Student: How does a binder grip a surface where greasy side chains lie beside both positive and negative charges? That is the problem on this Zona occludens toxin N-terminal domain-containing protein from Bacillales, and the binder is a nanobody.

Target sequence: MNVMAFTGFLGSGKTAGASVFAKAYQQRSGCTLYSNYGLQGAKMFSKLDDFKDIARQPSSILVLDEAHMDFDARSFSSNHVKFFTQVSYYLRKMRCTLILTTPNFGDIDSRIRGITNILVQVTKRNGYFYYDMFDLQSDRFLKTMRFRVENLEYYGEQIFDTTKMVTPIEIPDKKGDFKDFLDELKLISENYSVSAARQSPLAVGV

Starting nanobody: DVQLQESGGGLVQAGGSLRLSCAASGSLDSMLKVGWWRQAPGKEREFVARIDEDGKIRLADSVKGRFTISIDSAENTLALQMNRLKPEDTAVYYCFALRNIYYWGQGTQVTVSS

The predicted pose of the binder on its target:
């Protein structure tokens, strides 16, 4: 339901902008923050099995930097396809909001593109980063936000390491292991108590 | 990188018809989405119609049954046929395409007089 994508050329402020949006939502909602790039205040996310931890939280935000490495990888197994075909269902069951970055939204698998709610076009000009926001489900232009480059770059340097390489998410290859993962994930999500719903994050987007 | 140019706007009486056309520098068949937005004076830009990469068409509720969207692959143009026009349809109409990012044209004015 709540999938937000930041797209733009290298050095355009995608990761910094996604980080700002994620931390702002965390501050309002008290949700648990996860990232694959060492975002300050976030738990590390590196493998599909880490979704079990996400499923145990009342609500979570997952920020995936360089998502095209995971959603356009040539080494996709049948398990990759199975999971990502139903990714919106799994995200909802885990109460997880996904924020992703990619240089080219067209390189993202069509199934992920199809469930993306908000597309943020990121450009850099005249000393500002510009964030043009679009509702992909209704194809509406929403608004433009901007931040001074020096301010956002300084903030970004305080909250993540811009030099660290992001690696693809590890996914189980064996059918038995993947089925066990899905069964366990479903069980964890079904056993979650009603009291945690009071701490659900606000919806990402409009 | 993708350039879009709208044409066919103008003044028309209520109940009349107009056909808008959009020429593109890149292949429209290769886009993730192509379509039309419009913006009336003092209002926010709103969705009108689109064709997605699977050829599926979506129209805004306010124009269903009156507007038709199509691609002419041979001419690489996107068209919006607007029938039974109402004063509420008065707006600047923008052609858009989504490839790596959204692109849009300069817009063409449509004015529907009562």

Tutor: Numbering runs sequentially along each chain, with no antibody scheme. The target offers hydrophobic Leu119 and Phe134 on strands, acidic Asp139, and basic Arg113 on a helix. All structures and binding effects here are computational predictions, not measurements.

Student: The binder's Leu32, in CDR1, rests against the target's Arg113. Suppose L32I were present. Would this become a poorer binder?

Tutor: No, it is predicted to be a better one, and becomes the best design so far. Ile32 keeps that contact, while the binder's Arg58 now touches the target's Ser138 and hydrogen-bonds to its backbone. Isoleucine's earlier branching may seat the loop better.

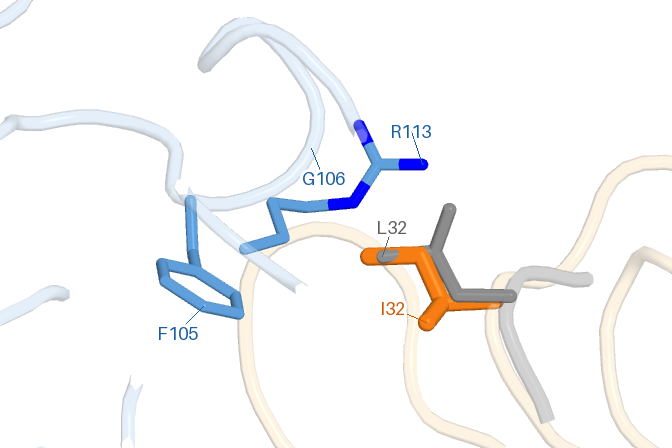
L32I beside the target's Phe105, Gly106 and Arg113, with the old side chain gray, the new one orange and target residues blue. Dashes in these pictures mark polar contacts in a single prediction; some don't hold up in repeat predictions, and the text doesn't count them.

Student: Leu98, in CDR3, lies against the target's Leu119. Is L98V tolerated without loss of affinity?

Tutor: No, predicted affinity falls sharply, and no reliable bound arrangement emerges. Valine is still hydrophobic but shorter, so it may fail to reach that surface. Leu98 stays.

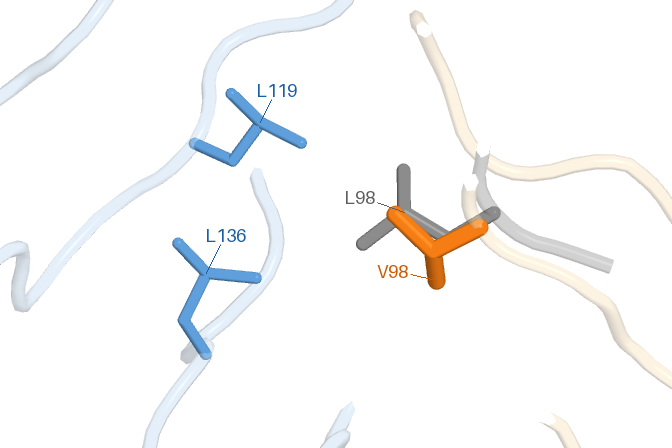
L98V with the target's Leu119 and Leu136.

Student: Back at Ile32, against the target's Arg113, does I32H favour or disfavour binding?

Tutor: It strongly disfavours predicted binding, leaving the nanobody's placement uncertain. A flat, polar ring is probably a poor substitute for a compact aliphatic group.

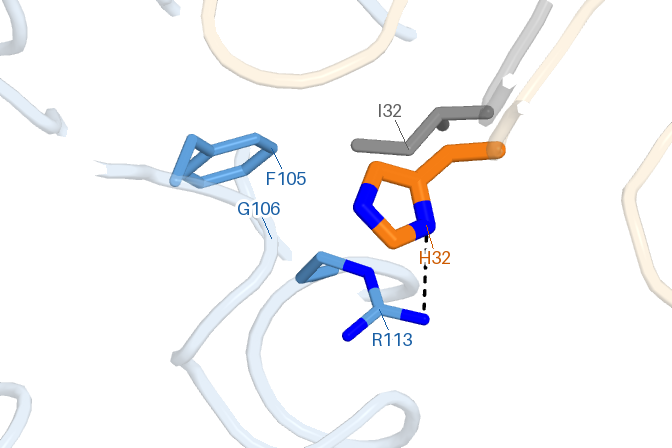
I32H with the target's Phe105, Gly106 and Arg113.

Student: Asn100, in CDR3, touches the target's Phe9 and Asn104, and its backbone hydrogen-bonds to Thr7. What does N100I do to the strength of the complex?

Tutor: It greatly weakens the modelled complex, with no dependable docking. Asparagine can adopt backbone turns that β-branched isoleucine resists, which may matter here. We keep Asn100.

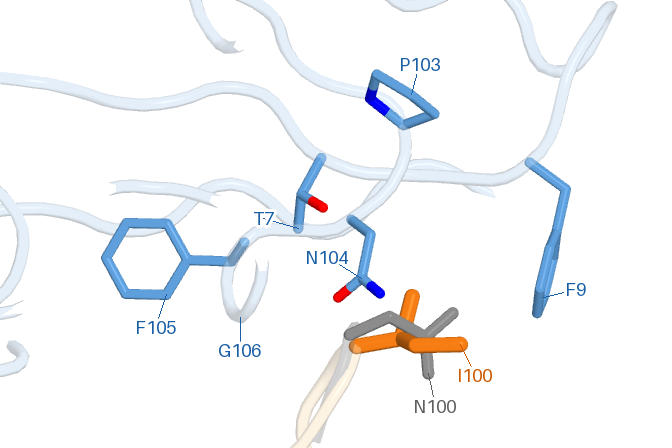
N100I near the target's Thr7, Phe9, Asn104 and Phe105.

Student: Tyr103, also in CDR3, only grazes the target's Phe9. Would Y103W make this a poorer binder?

Tutor: No, a better one by prediction, so it is carried forward. Trp103 still just brushes Phe9, which hardly explains the gain. Elsewhere, the binder's Trp37 gains contact with the target's Arg140 and Phe141 but loses a hydrogen bond to the Asp139 backbone, and the binder's Arg58 meets Asp139. The effect may be indirect.

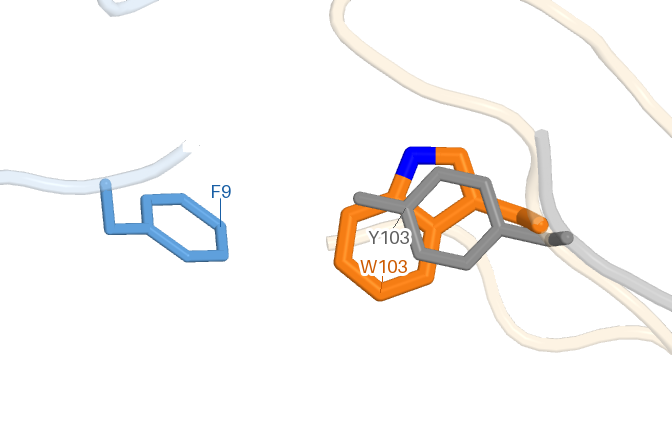
Y103W beside the target's Phe9.

Student: Its neighbour Tyr102 contacts the target's Leu119, Phe134 and Leu136, with a backbone hydrogen bond to Gln121. Is Y102I tolerated?

Tutor: Yes, and predicted affinity even improves, giving a new best design so far. Ile102 keeps everything except Leu136, and the binder's Leu98 now reaches the target's Phe105. The binder's Lys33 loses its bonds to the target's Leu136 and Asp139, and Arg58 packs less against the target's Ser138. Perhaps a smaller hydrophobic group lets CDR3 settle well enough to outweigh those losses.

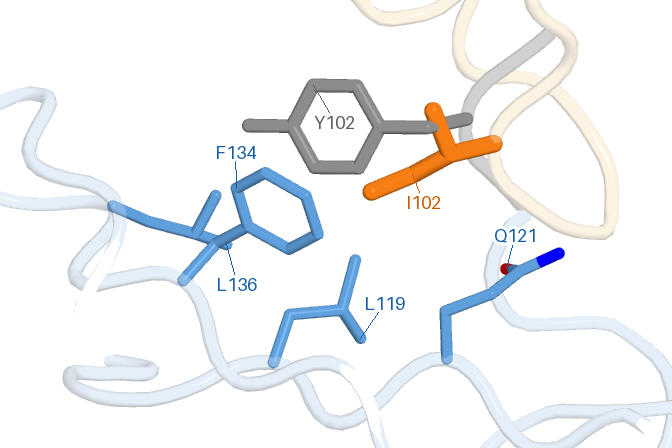
Y102I among the target's Leu119, Gln121, Phe134 and Leu136.

Student: Arg50, in CDR2, lies against the target's Asp139 and forms a salt bridge with it. Comment on whether R50K favours binding.

Tutor: It neither helps nor hurts in the prediction, so Arg50 stays for now. Lysine makes the same contact and salt bridge, suggesting that either long, positive side chain serves.

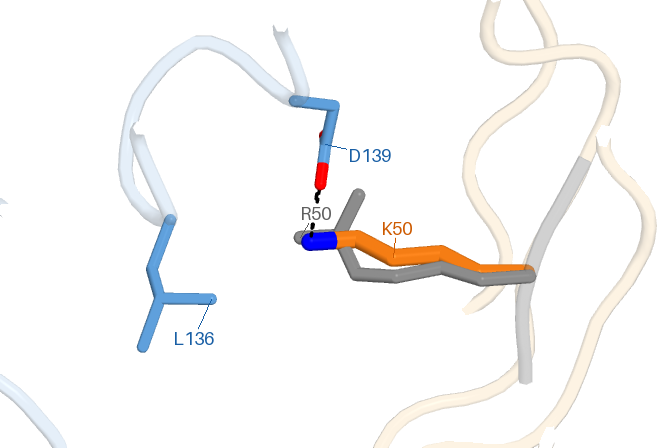
R50K with the target's Leu136 and Asp139.

Student: Take R50H, L98Y and N100W together. Arg50 pairs with the target's Asp139, and Leu98 touches its Phe105 and Leu119. Asn100 rests on the target's Asn104 and bonds through its backbone to Thr7 and Phe105. What happens to the complex?

Tutor: It is predicted to be much weaker, with no trustworthy binding geometry, and none of these swaps is kept. Histidine is mostly uncharged, and two large rings could crowd CDR3, but the blame cannot be divided among them.

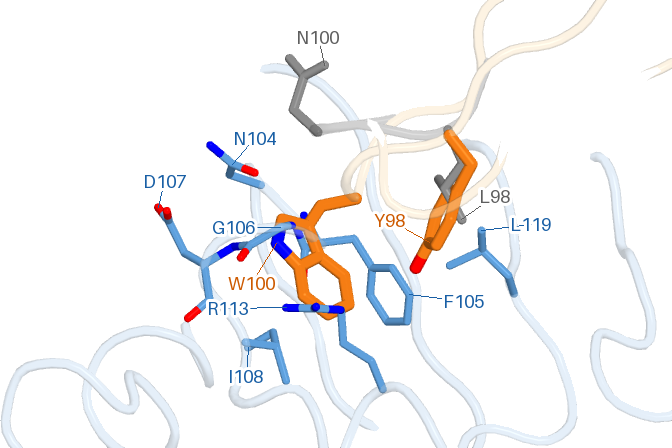
N100W and L98Y laid onto the earlier design's pose, near the target's Asn104, Phe105, Gly106 and Leu119.

Student: Suppose Asn100, with those same contacts, underwent N100D alone. Would the binder be poorer?

Tutor: No, it is expected to bind about as well, and Asn100 remains. Aspartate preserves both backbone hydrogen bonds and the contact with the target's Asn104. Given isoleucine's result, a small polar side chain of this shape seems to matter more than charge.

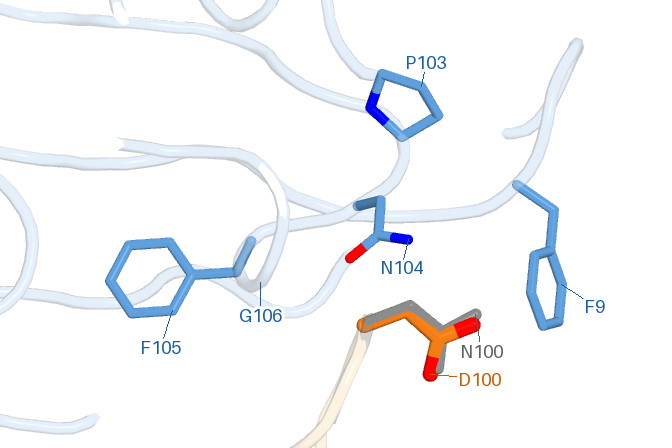
N100D near the target's Phe9, Asn104 and Phe105.

Student: Ile102 sits on the target's Leu119 and Phe134 and bonds through its backbone to Gln121. Is I102V tolerated without loss of affinity?

Tutor: No, computed affinity drops, so Ile102 stays. Valine holds the hydrogen bond but loses both hydrophobic contacts. One carbon fewer apparently leaves it too short.

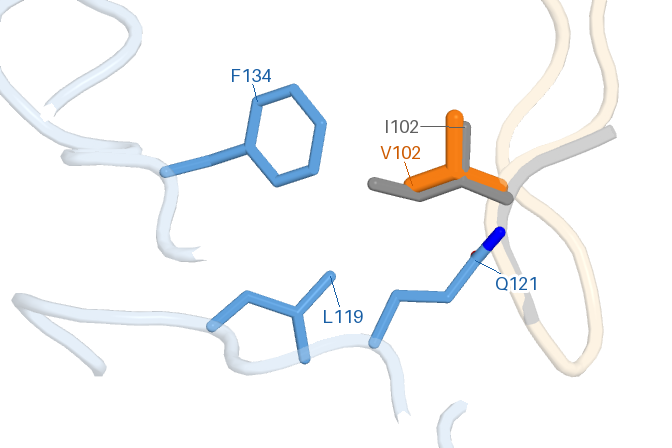
I102V with the target's Leu119, Gln121 and Phe134.

Student: Ile32 now touches the target's Phe105 as well as Arg113. Does I32Q favour or disfavour binding?

Tutor: It heavily disfavours binding in the model and is dropped. Gln32 still meets Arg113 but not Phe105, and the binder's Ile101 loses contact with the target's Gln121. As with histidine, a polar group seems unsuited to this spot beside an aromatic ring.

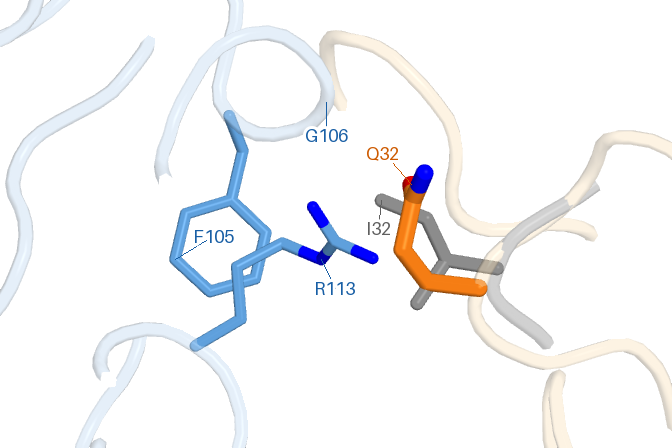
I32Q with the target's Phe105, Gly106 and Arg113.

Student: Consider I32V, K33R and R50K together. Ile32 contacts the target's Phe105 and Arg113, Lys33 in CDR1 has no stable partner, and Arg50 pairs with the target's Asp139. What do they do to the strength of the complex?

Tutor: They are predicted to strengthen it, and all three are carried forward. Val32 and Lys50 preserve their predecessors' contacts. Arg33 lies against the target's Leu136, hydrogen-bonds to its backbone and forms a salt bridge with Asp139. Arginine's reach and multiple hydrogen-bond donors are a plausible explanation, and R50K alone was neutral, but nothing separates K33R from I32V.

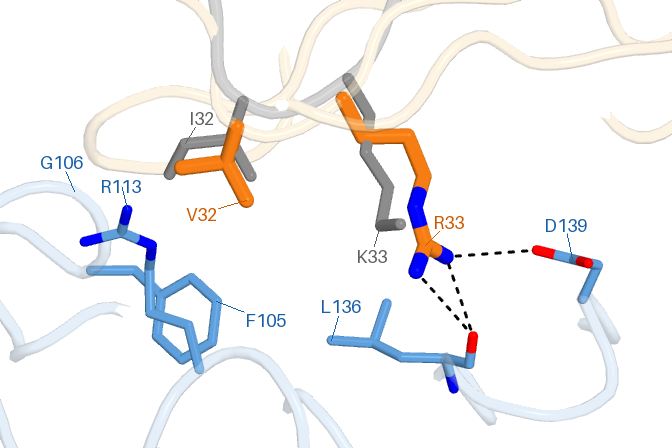
I32V and K33R with the target's Phe105, Arg113, Leu136 and Asp139.

Student: Ile102 still meets the target's Leu119, Phe134 and Gln121. If I102Y restored the original tyrosine, would this variant be a poorer binder?

Tutor: Yes, a poorer one by prediction, so isoleucine stays. Tyrosine keeps those contacts and regains the target's Leu136, so touching more residues does not ensure a better fit. Position 102 seems to prefer an intermediate size, with valine too small and tyrosine too bulky.

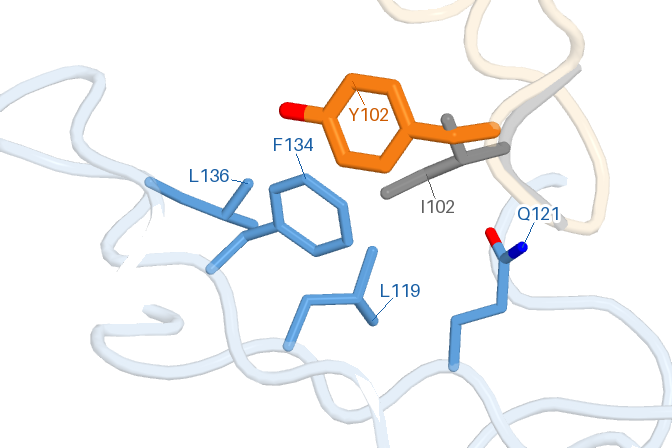
I102Y among the target's Leu119, Gln121, Phe134 and Leu136.

Student: Leu98 rests on the target's Phe105 and Leu119. Is L98R tolerated?

Tutor: No, much of the predicted affinity is lost, and no convincing complex forms. Burying a charge against two hydrophobic residues would be costly. With valine also faring badly, both leucine's length and its nonpolar character appear important, and it stays.

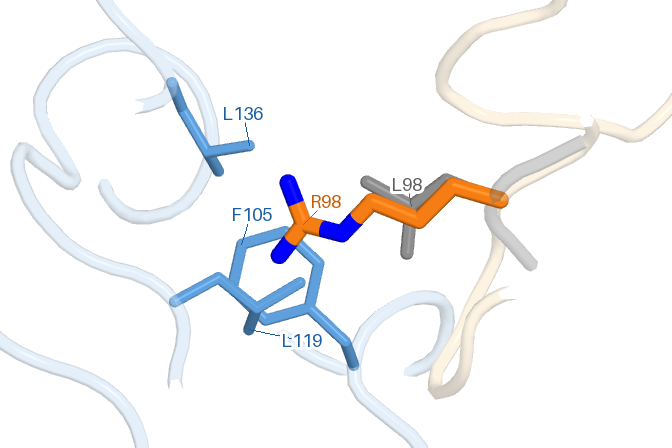
L98R laid onto the earlier design's pose, with the target's Phe105, Leu119 and Leu136.

Student: Arg58, in CDR2, hydrogen-bonds to the backbone of the target's Ser138 and lies against Asp139, forming a salt bridge. Comment on whether R58Y favours binding.

Tutor: It disfavours predicted binding, so Arg58 is kept. Tyr58 makes no lasting contact with the target, probably because a rigid, neutral ring cannot replace a flexible, positive side chain at this acidic spot.

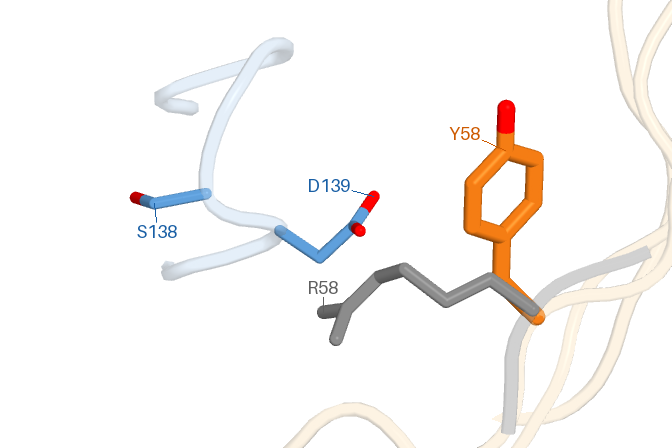
R58Y beside the target's Ser138 and Asp139.

Student: Which design comes out best overall?

Tutor: The one carrying L32V, K33R, R50K, Y102I and Y103W relative to the start. It is predicted to bind far better than the starting nanobody, with a confidently modelled interface.

Final nanobody: DVQLQESGGGLVQAGGSLRLSCAASGSLDSMVRVGWWRQAPGKEREFVAKIDEDGKIRLADSVKGRFTISIDSAENTLALQMNRLKPEDTAVYYCFALRNIIWWGQGTQVTVSS

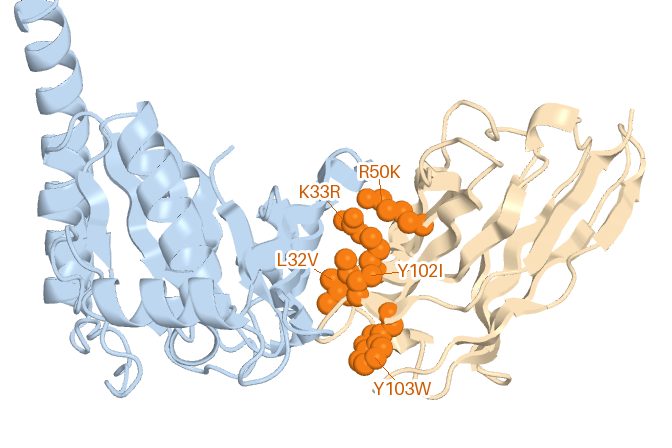
The whole final complex, with the target pale blue, the binder pale orange and side chains that differ from the start as orange spheres.

Student: So what does this target want from a binder?

Tutor: The predictions favour closely fitted aliphatic side chains on its hydrophobic surface. That means leucine at binder position 98 against the target's Phe105 and Leu119, isoleucine at 102 against Leu119 and Phe134, and isoleucine or valine at 32 against Phe105 and Arg113. CDR3 also makes backbone hydrogen bonds to the target, and does well with asparagine or aspartate at 100. Tryptophan is preferred to tyrosine at 103, for unclear reasons.

Around the target's Asp139, the predictions favour positive charges: the binder's Arg33, Arg58, and lysine or arginine at 50. The binder's Glu53 pairs with the target's Arg113, and its framework residues Trp37, Phe47 and Trp104 add packing, though none of these four was varied.

The changes to avoid, according to the predictions, are polar groups at 32, shortening or charge at 98, a branched hydrophobic group at 100, a smaller or much bulkier side chain at 102, and trading the charge at 58 for an aromatic ring.